Nanobody mutations against a superinfection exclusion protein

The target is a superinfection exclusion protein from Pseudomonadota: MSALQVWWIPQVPMKAFTVPVASIEEAKKILTVLAAYDLFQYENNVKPDYCNAGGLSEYVDDAGEGEPGWVDWYDEEGRDIDDLMREEA

Starting nanobody, numbered sequentially like the target: EVQLVESGGGLVQPGGSLTLSCAASGFTLSYRSVAWYRQAPGKKRELVAGILSNSTAVYMDSVKGRFTISRDNAKNSVYLQMNSLRAEDTAVYYCATARRYTPDLTEEELDLWGQGTLVTVSS

Predicted starting complex, target first:
Amino acid sequence: MSALQVWWIPQVPMKAFTVPVASIEEAKKILTVLAAYDLFQYENNVKPDYCNAGGLSEYVDDAGEGEPGWVDWYDEEGRDIDDLMREEA
Amino acid sequence: EVQLVESGGGLVQPGGSLTLSCAASGFTLSYRSVAWYRQAPGKKRELVAGILSNSTAVYMDSVKGRFTISRDNAKNSVYLQMNSLRAEDTAVYYCATARRYTPDLTEEELDLWGQGTLVTVSS
Repeated sequence: MSALQVWWIPQVPMKAFTVPVASIEEAKKILTVLAAYDLFQYENNVKPDYCNAGGLSEYVDDAGEGEPGWVDWYDEEGRDIDDLMREEA
Repeated sequence: EVQLVESGGGLVQPGGSLTLSCAASGFTLSYRSVAWYRQAPGKKRELVAGILSNSTAVYMDSVKGRFTISRDNAKNSVYLQMNSLRAEDTAVYYCATARRYTPDLTEEELDLWGQGTLVTVSS
């Protein structure tokens, strides 16, 4: 199975923080925790207002021109992880 | 030849609007992260706005509510609509992207840059 990796940017622009995950359900949980922790820090004056972003990537055999690499993850219906998380909320 | 070309810069009065364009040739911008950076005289180059590979738009606080980034895959282009322009928006504006997949918009990851287009906001 393809490797999966959550990426998270707590404040754009900066290098993404990455977390390997074993499943889509694990990815959803990690993304939820990262978002909640950003908000917790802001509400408790640990950090100022912020612009975050996050998502899920997978490692594929052909990420372009026959070269393996990371790409954005999409399900079989073309939905990304954000779409799936919105539908469950 | 692989390149990005900015256009749409010019002189405009405070409160005015401009649309900047970033057109790619020799490669496809679809599903790539694209950023607009700007550099004013004597200042460091700074991120203004970006559109990530998944088409999520991000904006720096100084331009939120005034600028809008968009992607047109049919024209292989990204646009920056700049409204309610202020003197402090005067700068050379650059578009940039990365050859390899990256979700971040850091200068280290963005390895393809345009030549820039000058925006001057002056009364």

All structures and effects here are computed predictions, and none is confirmed by experiment.

V58A+P103L in the binder is predicted to weaken binding. In the parent sequence, V58 in CDR2 rests against target V12 and C51, and P103 in CDR3 against target W7. The mutant cannot be placed reliably, so its contacts are unknown. A smaller hydrophobic side chain or a loop no longer stiffened by proline could be responsible.

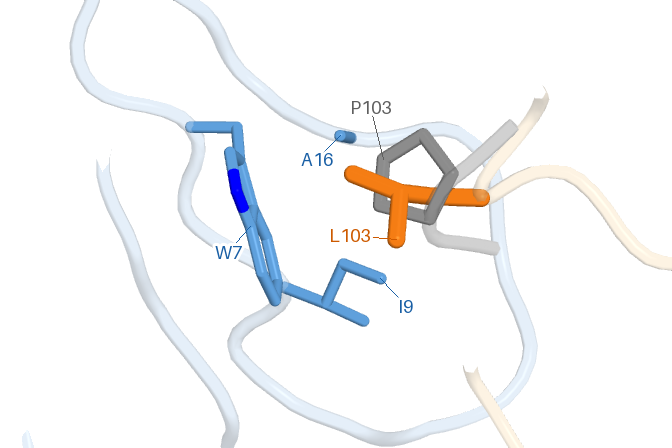
P103L near target W7, I9 and A16, with the old side chain gray, the new one orange and target residues blue. These views use one predicted model apiece and draw its polar contacts as dashes; the discussion ignores those that don't recur across predictions.

Per the model, binding after R100K+D104S rises above that of the parent sequence, and both CDR3 mutations are kept. Position 100 has no lasting target contact with either side chain. D104 lies against target K15, whereas S104 hydrogen-bonds to the backbone of target A16. A small hydroxyl reaching the main chain is the likelier source of the gain, though the mutations are not tested separately.

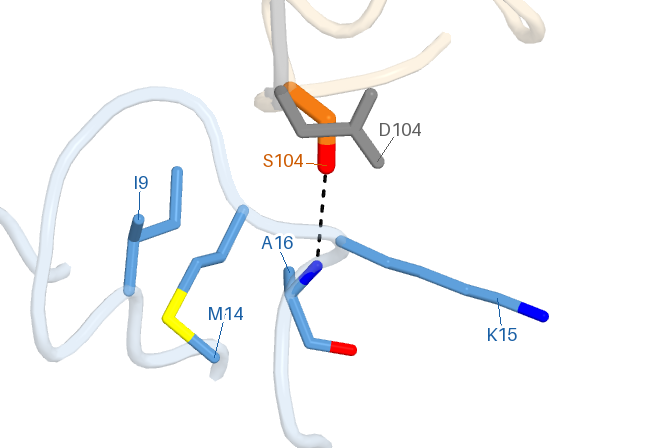
D104S beside target M14, K15 and A16.

Mutant V58G+Y101N+S104D has diminished predicted binding and is dropped. Y101 in CDR3 contacts target S57, W70, V71 and D72 and hydrogen-bonds to D72, while the smaller N101 only grazes the last three. G58 gives up valine's hydrophobic packing, and D104 trades the bond to target A16 for contact with K15. The binder also shifts, and its S53 loses a hydrogen bond to target D72. Any of these losses may contribute.

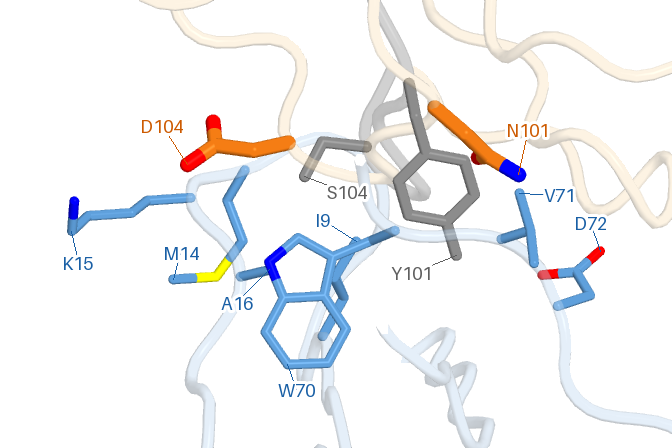
Y101N and S104D with target K15, A16, W70, V71 and D72.

All told, the L52F+N54R+T106S mutant is predicted to bind more strongly, and it becomes the parent sequence. In CDR2, L52 touches only target W7, while the larger F52 also reaches I9 and A53. N54 bonds through its backbone to target D72. R54 instead lies along target D72 and D80, hydrogen-bonds to the target's G54 backbone and forms salt bridges with D80 and D82. In CDR3, S106 loosens threonine's contact with target M14, and E109 gains one with target K15. Broader aromatic packing and a positive charge beside an acidic patch are both plausible causes.

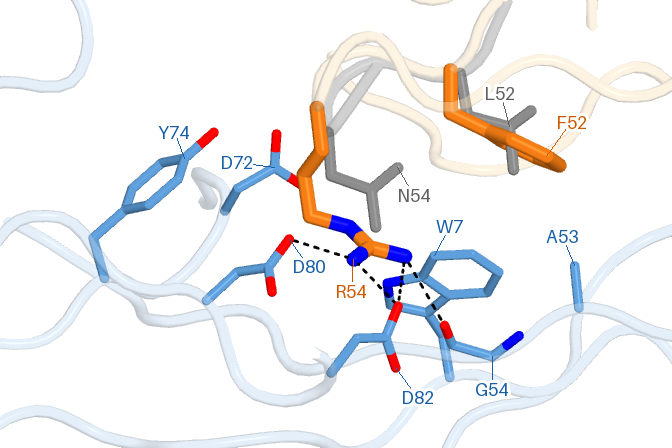
N54R and L52F among target W7, A53, G54, D72, D80 and D82.

For R54N+E109Q, the computed verdict is strongly detrimental, and the parent sequence stays. N54 hydrogen-bonds to target D80 but lacks arginine's salt bridges and its bond to target G54. Q109 has no steady hold on target K15, and binder S104 loses its bond to target A16. The size of the drop may reflect both loops loosening at once.

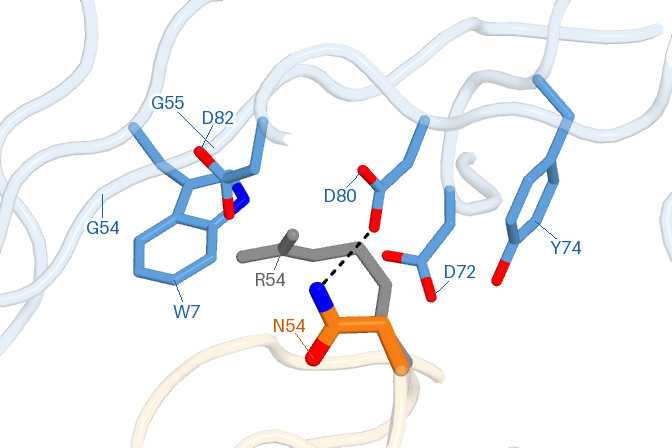
R54N near target G54, D72, D80 and D82.

F52A+S53P in the binder is predicted to weaken binding greatly and is rejected. No dependable binding position emerges. Alanine probably cannot cover target W7, I9 and A53 as the F52 ring does, while proline removes the S53 hydroxyl beside target D72 and may distort CDR2.

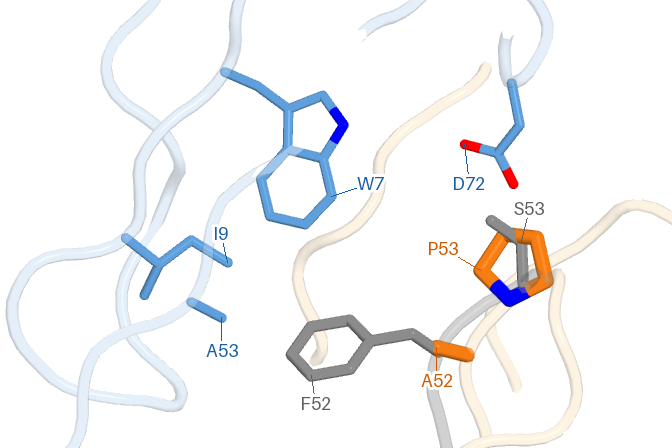
F52A and S53P with target W7, I9, A53 and D72.

Per the model, binding after V58T+S106T stays about level with the parent sequence, which is retained. T58, similar in shape to valine, still touches target V12. T106 settles against target M14, which serine only skims, while binder E109 loses contact with target K15. Both positions appear to tolerate conservative changes.

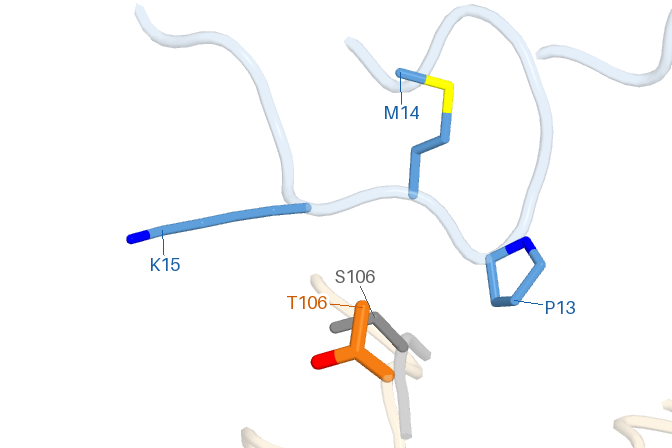
S106T beside target P13, M14 and K15.

Mutant S53Y+R54V has sharply diminished predicted binding and is discarded. Its placement is too uncertain to give contacts. Tyrosine may be too bulky where S53 bonds to target D72, and valine offers neither charge nor polar groups to the aspartates that R54 engages.

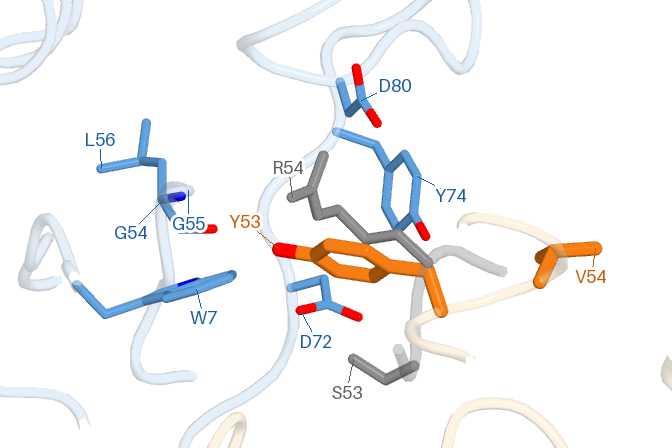
S53Y and R54V overlaid on the parent sequence's pose, near target W7, G54, D72 and D80.

All told, the S104Y+L105H mutant is expected to bind far more weakly, and it is not kept. In the parent sequence, S104 bonds to target A16 and its CDR3 neighbor L105 lightly brushes target V12 and P13. The mutant has no trustworthy placement, so crowding by tyrosine, or a poor fit of polar histidine beside nonpolar residues, remains conjecture.

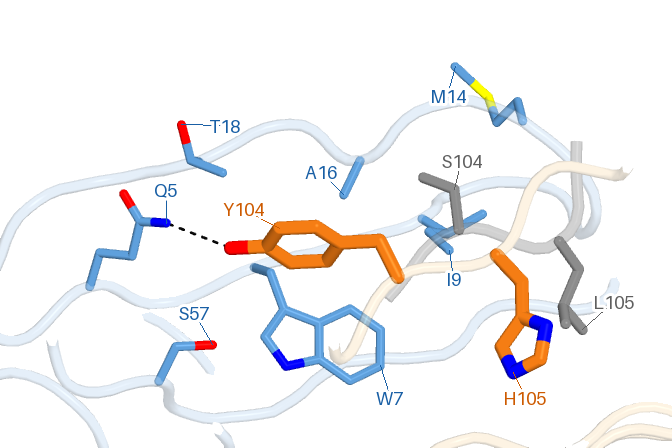
S104Y and L105H with target W7, I9, M14 and A16.

The modelled effect of R54K+P103N is detrimental, so neither mutation is kept. K54 retains the bond to target G54 and the salt bridge to D82, touches W7 and bonds through its backbone to D72, but loses the D80 bridge. N103 meets target W7 as proline does, yet binder S104 loses its bond to target A16. Reduced charge pairing or a more flexible CDR3 could explain the decline.

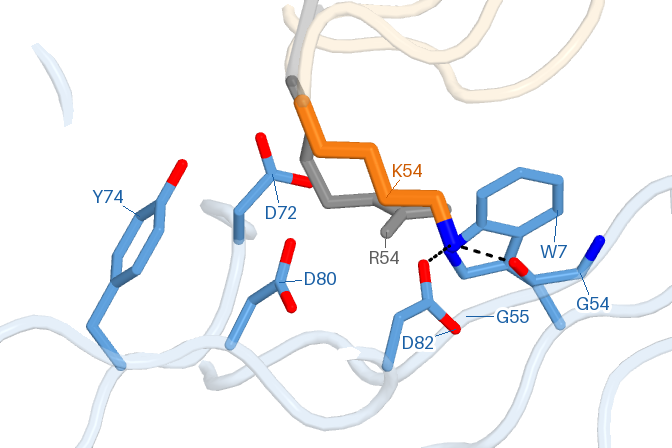
R54K among target W7, G54, D72, D80 and D82.

R54L+S104Y in the binder weakens predicted binding by a wide margin and is dropped. L54 leans on target Y74 and D80 without arginine's polar bonds, and Y104 touches target A16 without serine's hydrogen bond. The binder shifts, bringing its Y31 against target Y74 and pulling its Y101 off target S57 and W70. Packing alone seems a poor substitute for the polar contacts of these two sites.

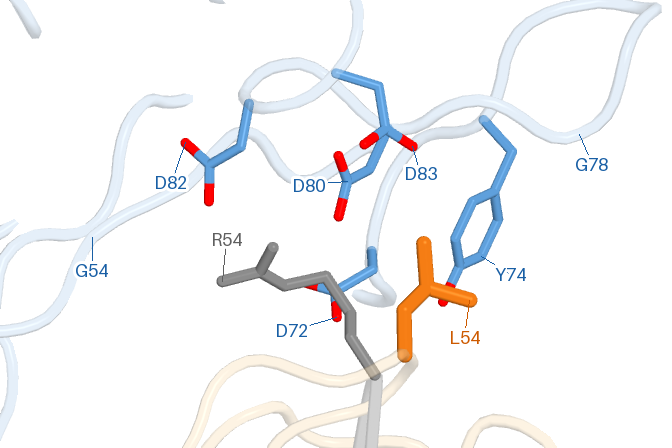
R54L near target D72, Y74, D80 and D82.

Per the model, binding after R54Q+S55G+S106T moves neither clearly up nor down, and the parent sequence stands. In place of arginine's contacts, Q54 has only a backbone hydrogen bond to target D72. Position 55 in CDR2 has no stable contact before or after. T106 firms up contact with target M14, binder V58 and P103 pick up target C51 and A16 respectively, and binder E109 leaves target K15. The salt bridges thus appear dispensable here, perhaps because the added packing or a glycine-relaxed loop compensates.

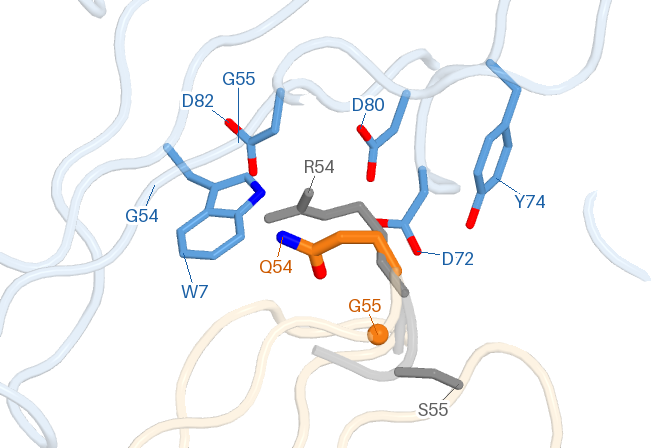
R54Q and S55G with target G54, D72, D80 and D82.

Mutant F52L+S53I shows much diminished binding in the model and is rejected. It cannot be positioned with confidence. Leucine at 52 permits a bound complex in the starting nanobody, though it covers less of the target than phenylalanine. Suspicion therefore also falls on I53, which puts a branched hydrocarbon where serine bonds to target D72.

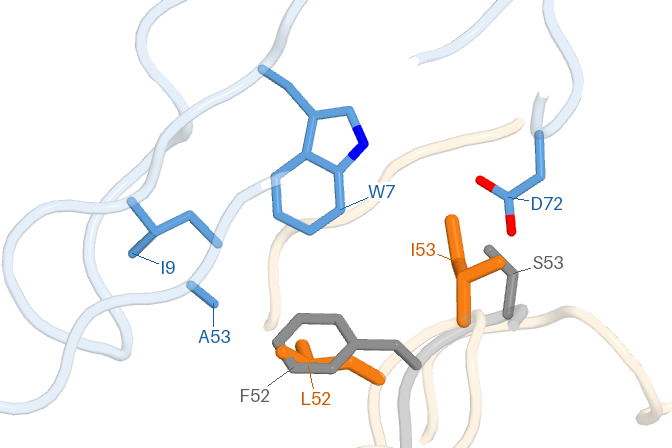
F52L and S53I beside target W7, I9, A53 and D72.

All told, the Y101F+S104M mutant is predicted to bind much more weakly and is set aside. Each mutation removes a hydroxyl from a hydrogen-bonding residue: in the parent sequence, Y101 bonds to target S57 and D72, and S104 to target A16. The result suggests that at least one hydroxyl matters, although no reliable complex is available to show which.

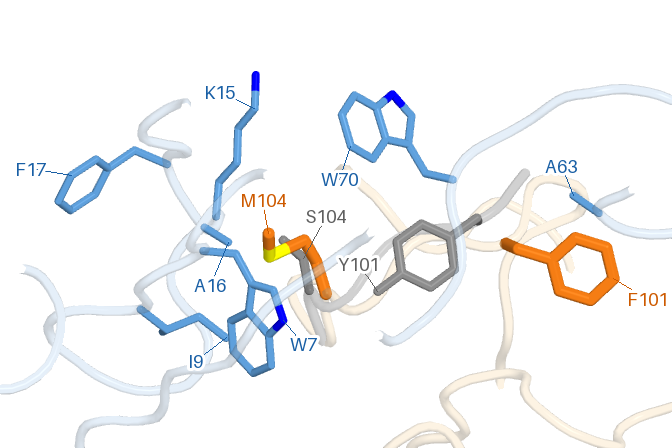
Y101F and S104M overlaid on the parent sequence's pose, with target W7, K15, A16 and W70.

For V58M+Y101D, the computed verdict is severely detrimental, and the parent sequence is unchanged. The new contacts are unresolved. D101 removes the ring that lies against target W70 and V71 and probably brings a negative charge near target D72. Methionine may also be too long for valine's place beside target V12.

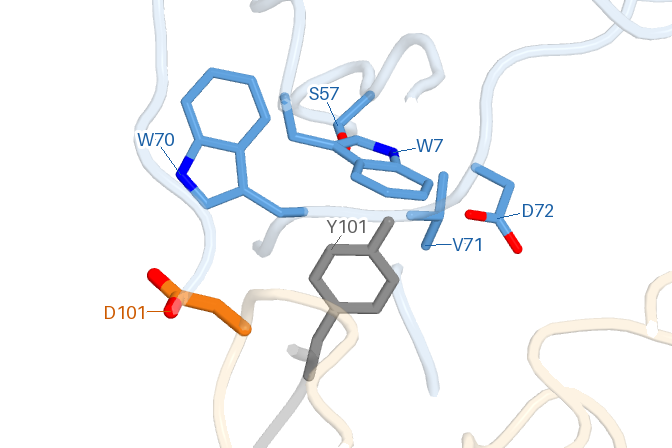
Y101D overlaid on the parent sequence's pose, near target S57, W70, V71 and D72.

S30R+A57P in the binder is predicted to strengthen binding, and both mutations are carried forward. Neither position 30 in CDR1 nor 57 in CDR2 touches the target consistently, before or after, so contacts do not explain the gain. Proline might stiffen CDR2, or arginine might add long-range attraction to the acidic target.

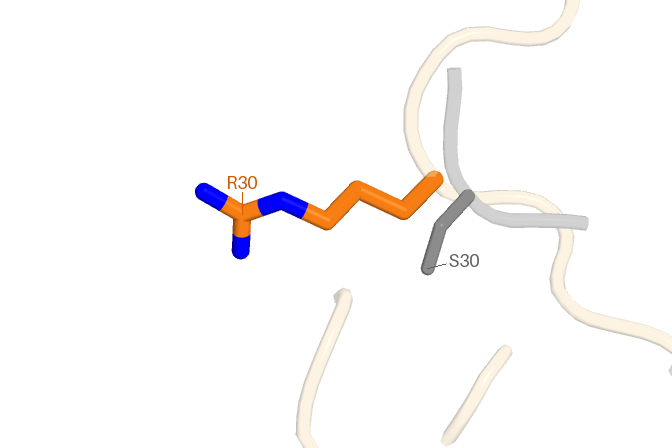
S30R, with no target residue close enough to be drawn.

Per the model, binding after R54H+L105V falls far below that of the parent sequence, and the mutant is dropped. H54 touches target W7 and bonds through its backbone to D72, but loses the bond to target G54 and both salt bridges. V105 sits against target P13, which leucine only brushes. Histidine is shorter than arginine and mostly neutral, and the extra CDR3 packing apparently fails to compensate.

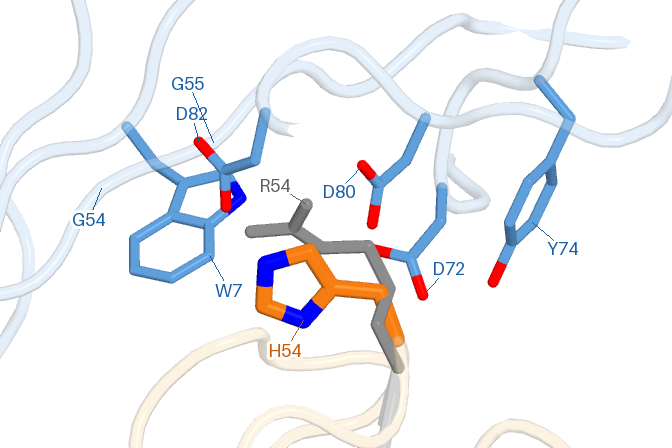
R54H among target W7, G54, D72, D80 and D82.

The best design carries S30R+L52F+N54R+A57P+R100K+D104S+T106S. It has a confidently modelled interface and is predicted to bind far better than the starting nanobody.

Final sequence: EVQLVESGGGLVQPGGSLTLSCAASGFTLRYRSVAWYRQAPGKKRELVAGIFSRSTPVYMDSVKGRFTISRDNAKNSVYLQMNSLRAEDTAVYYCATARKYTPSLSEEELDLWGQGTLVTVSS

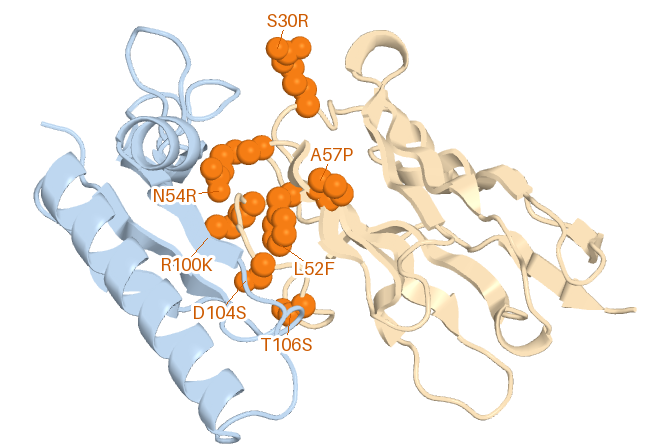
The final complex, with the target pale blue, the binder pale orange and side chains that differ from the start as orange spheres.

Against this target, the predictions favor an interface carried by CDR2 and CDR3, though every preference is inferred from combined mutations. In CDR2 they favor aromatic F52 over target W7, I9 and A53, small polar S53 at target D72, and long, positive R54 reaching target D80 and D82. Glutamine at 54 holds level when accompanied by S55G+S106T. In CDR3 they favor Y101, with both ring and hydroxyl, against target S57 and W70 to D72, along with P103 on target W7 and a small hydroxyl at 104 for the target's A16 backbone.

Binder V58 and framework L47 and M60 add hydrophobic cover over target V12 and P13, and threonine appears tolerated at 58 and 106. R30 and P57 are favored as a pair despite lacking steady contacts. Framework D61 remains near the like-charged target D49, with untested consequences. The predictions argue against combinations that shrink binder positions 52 or 58, put bulk or proline at 53, replace Y101 or P103, enlarge 104, or give up the contacts of R54 without compensation.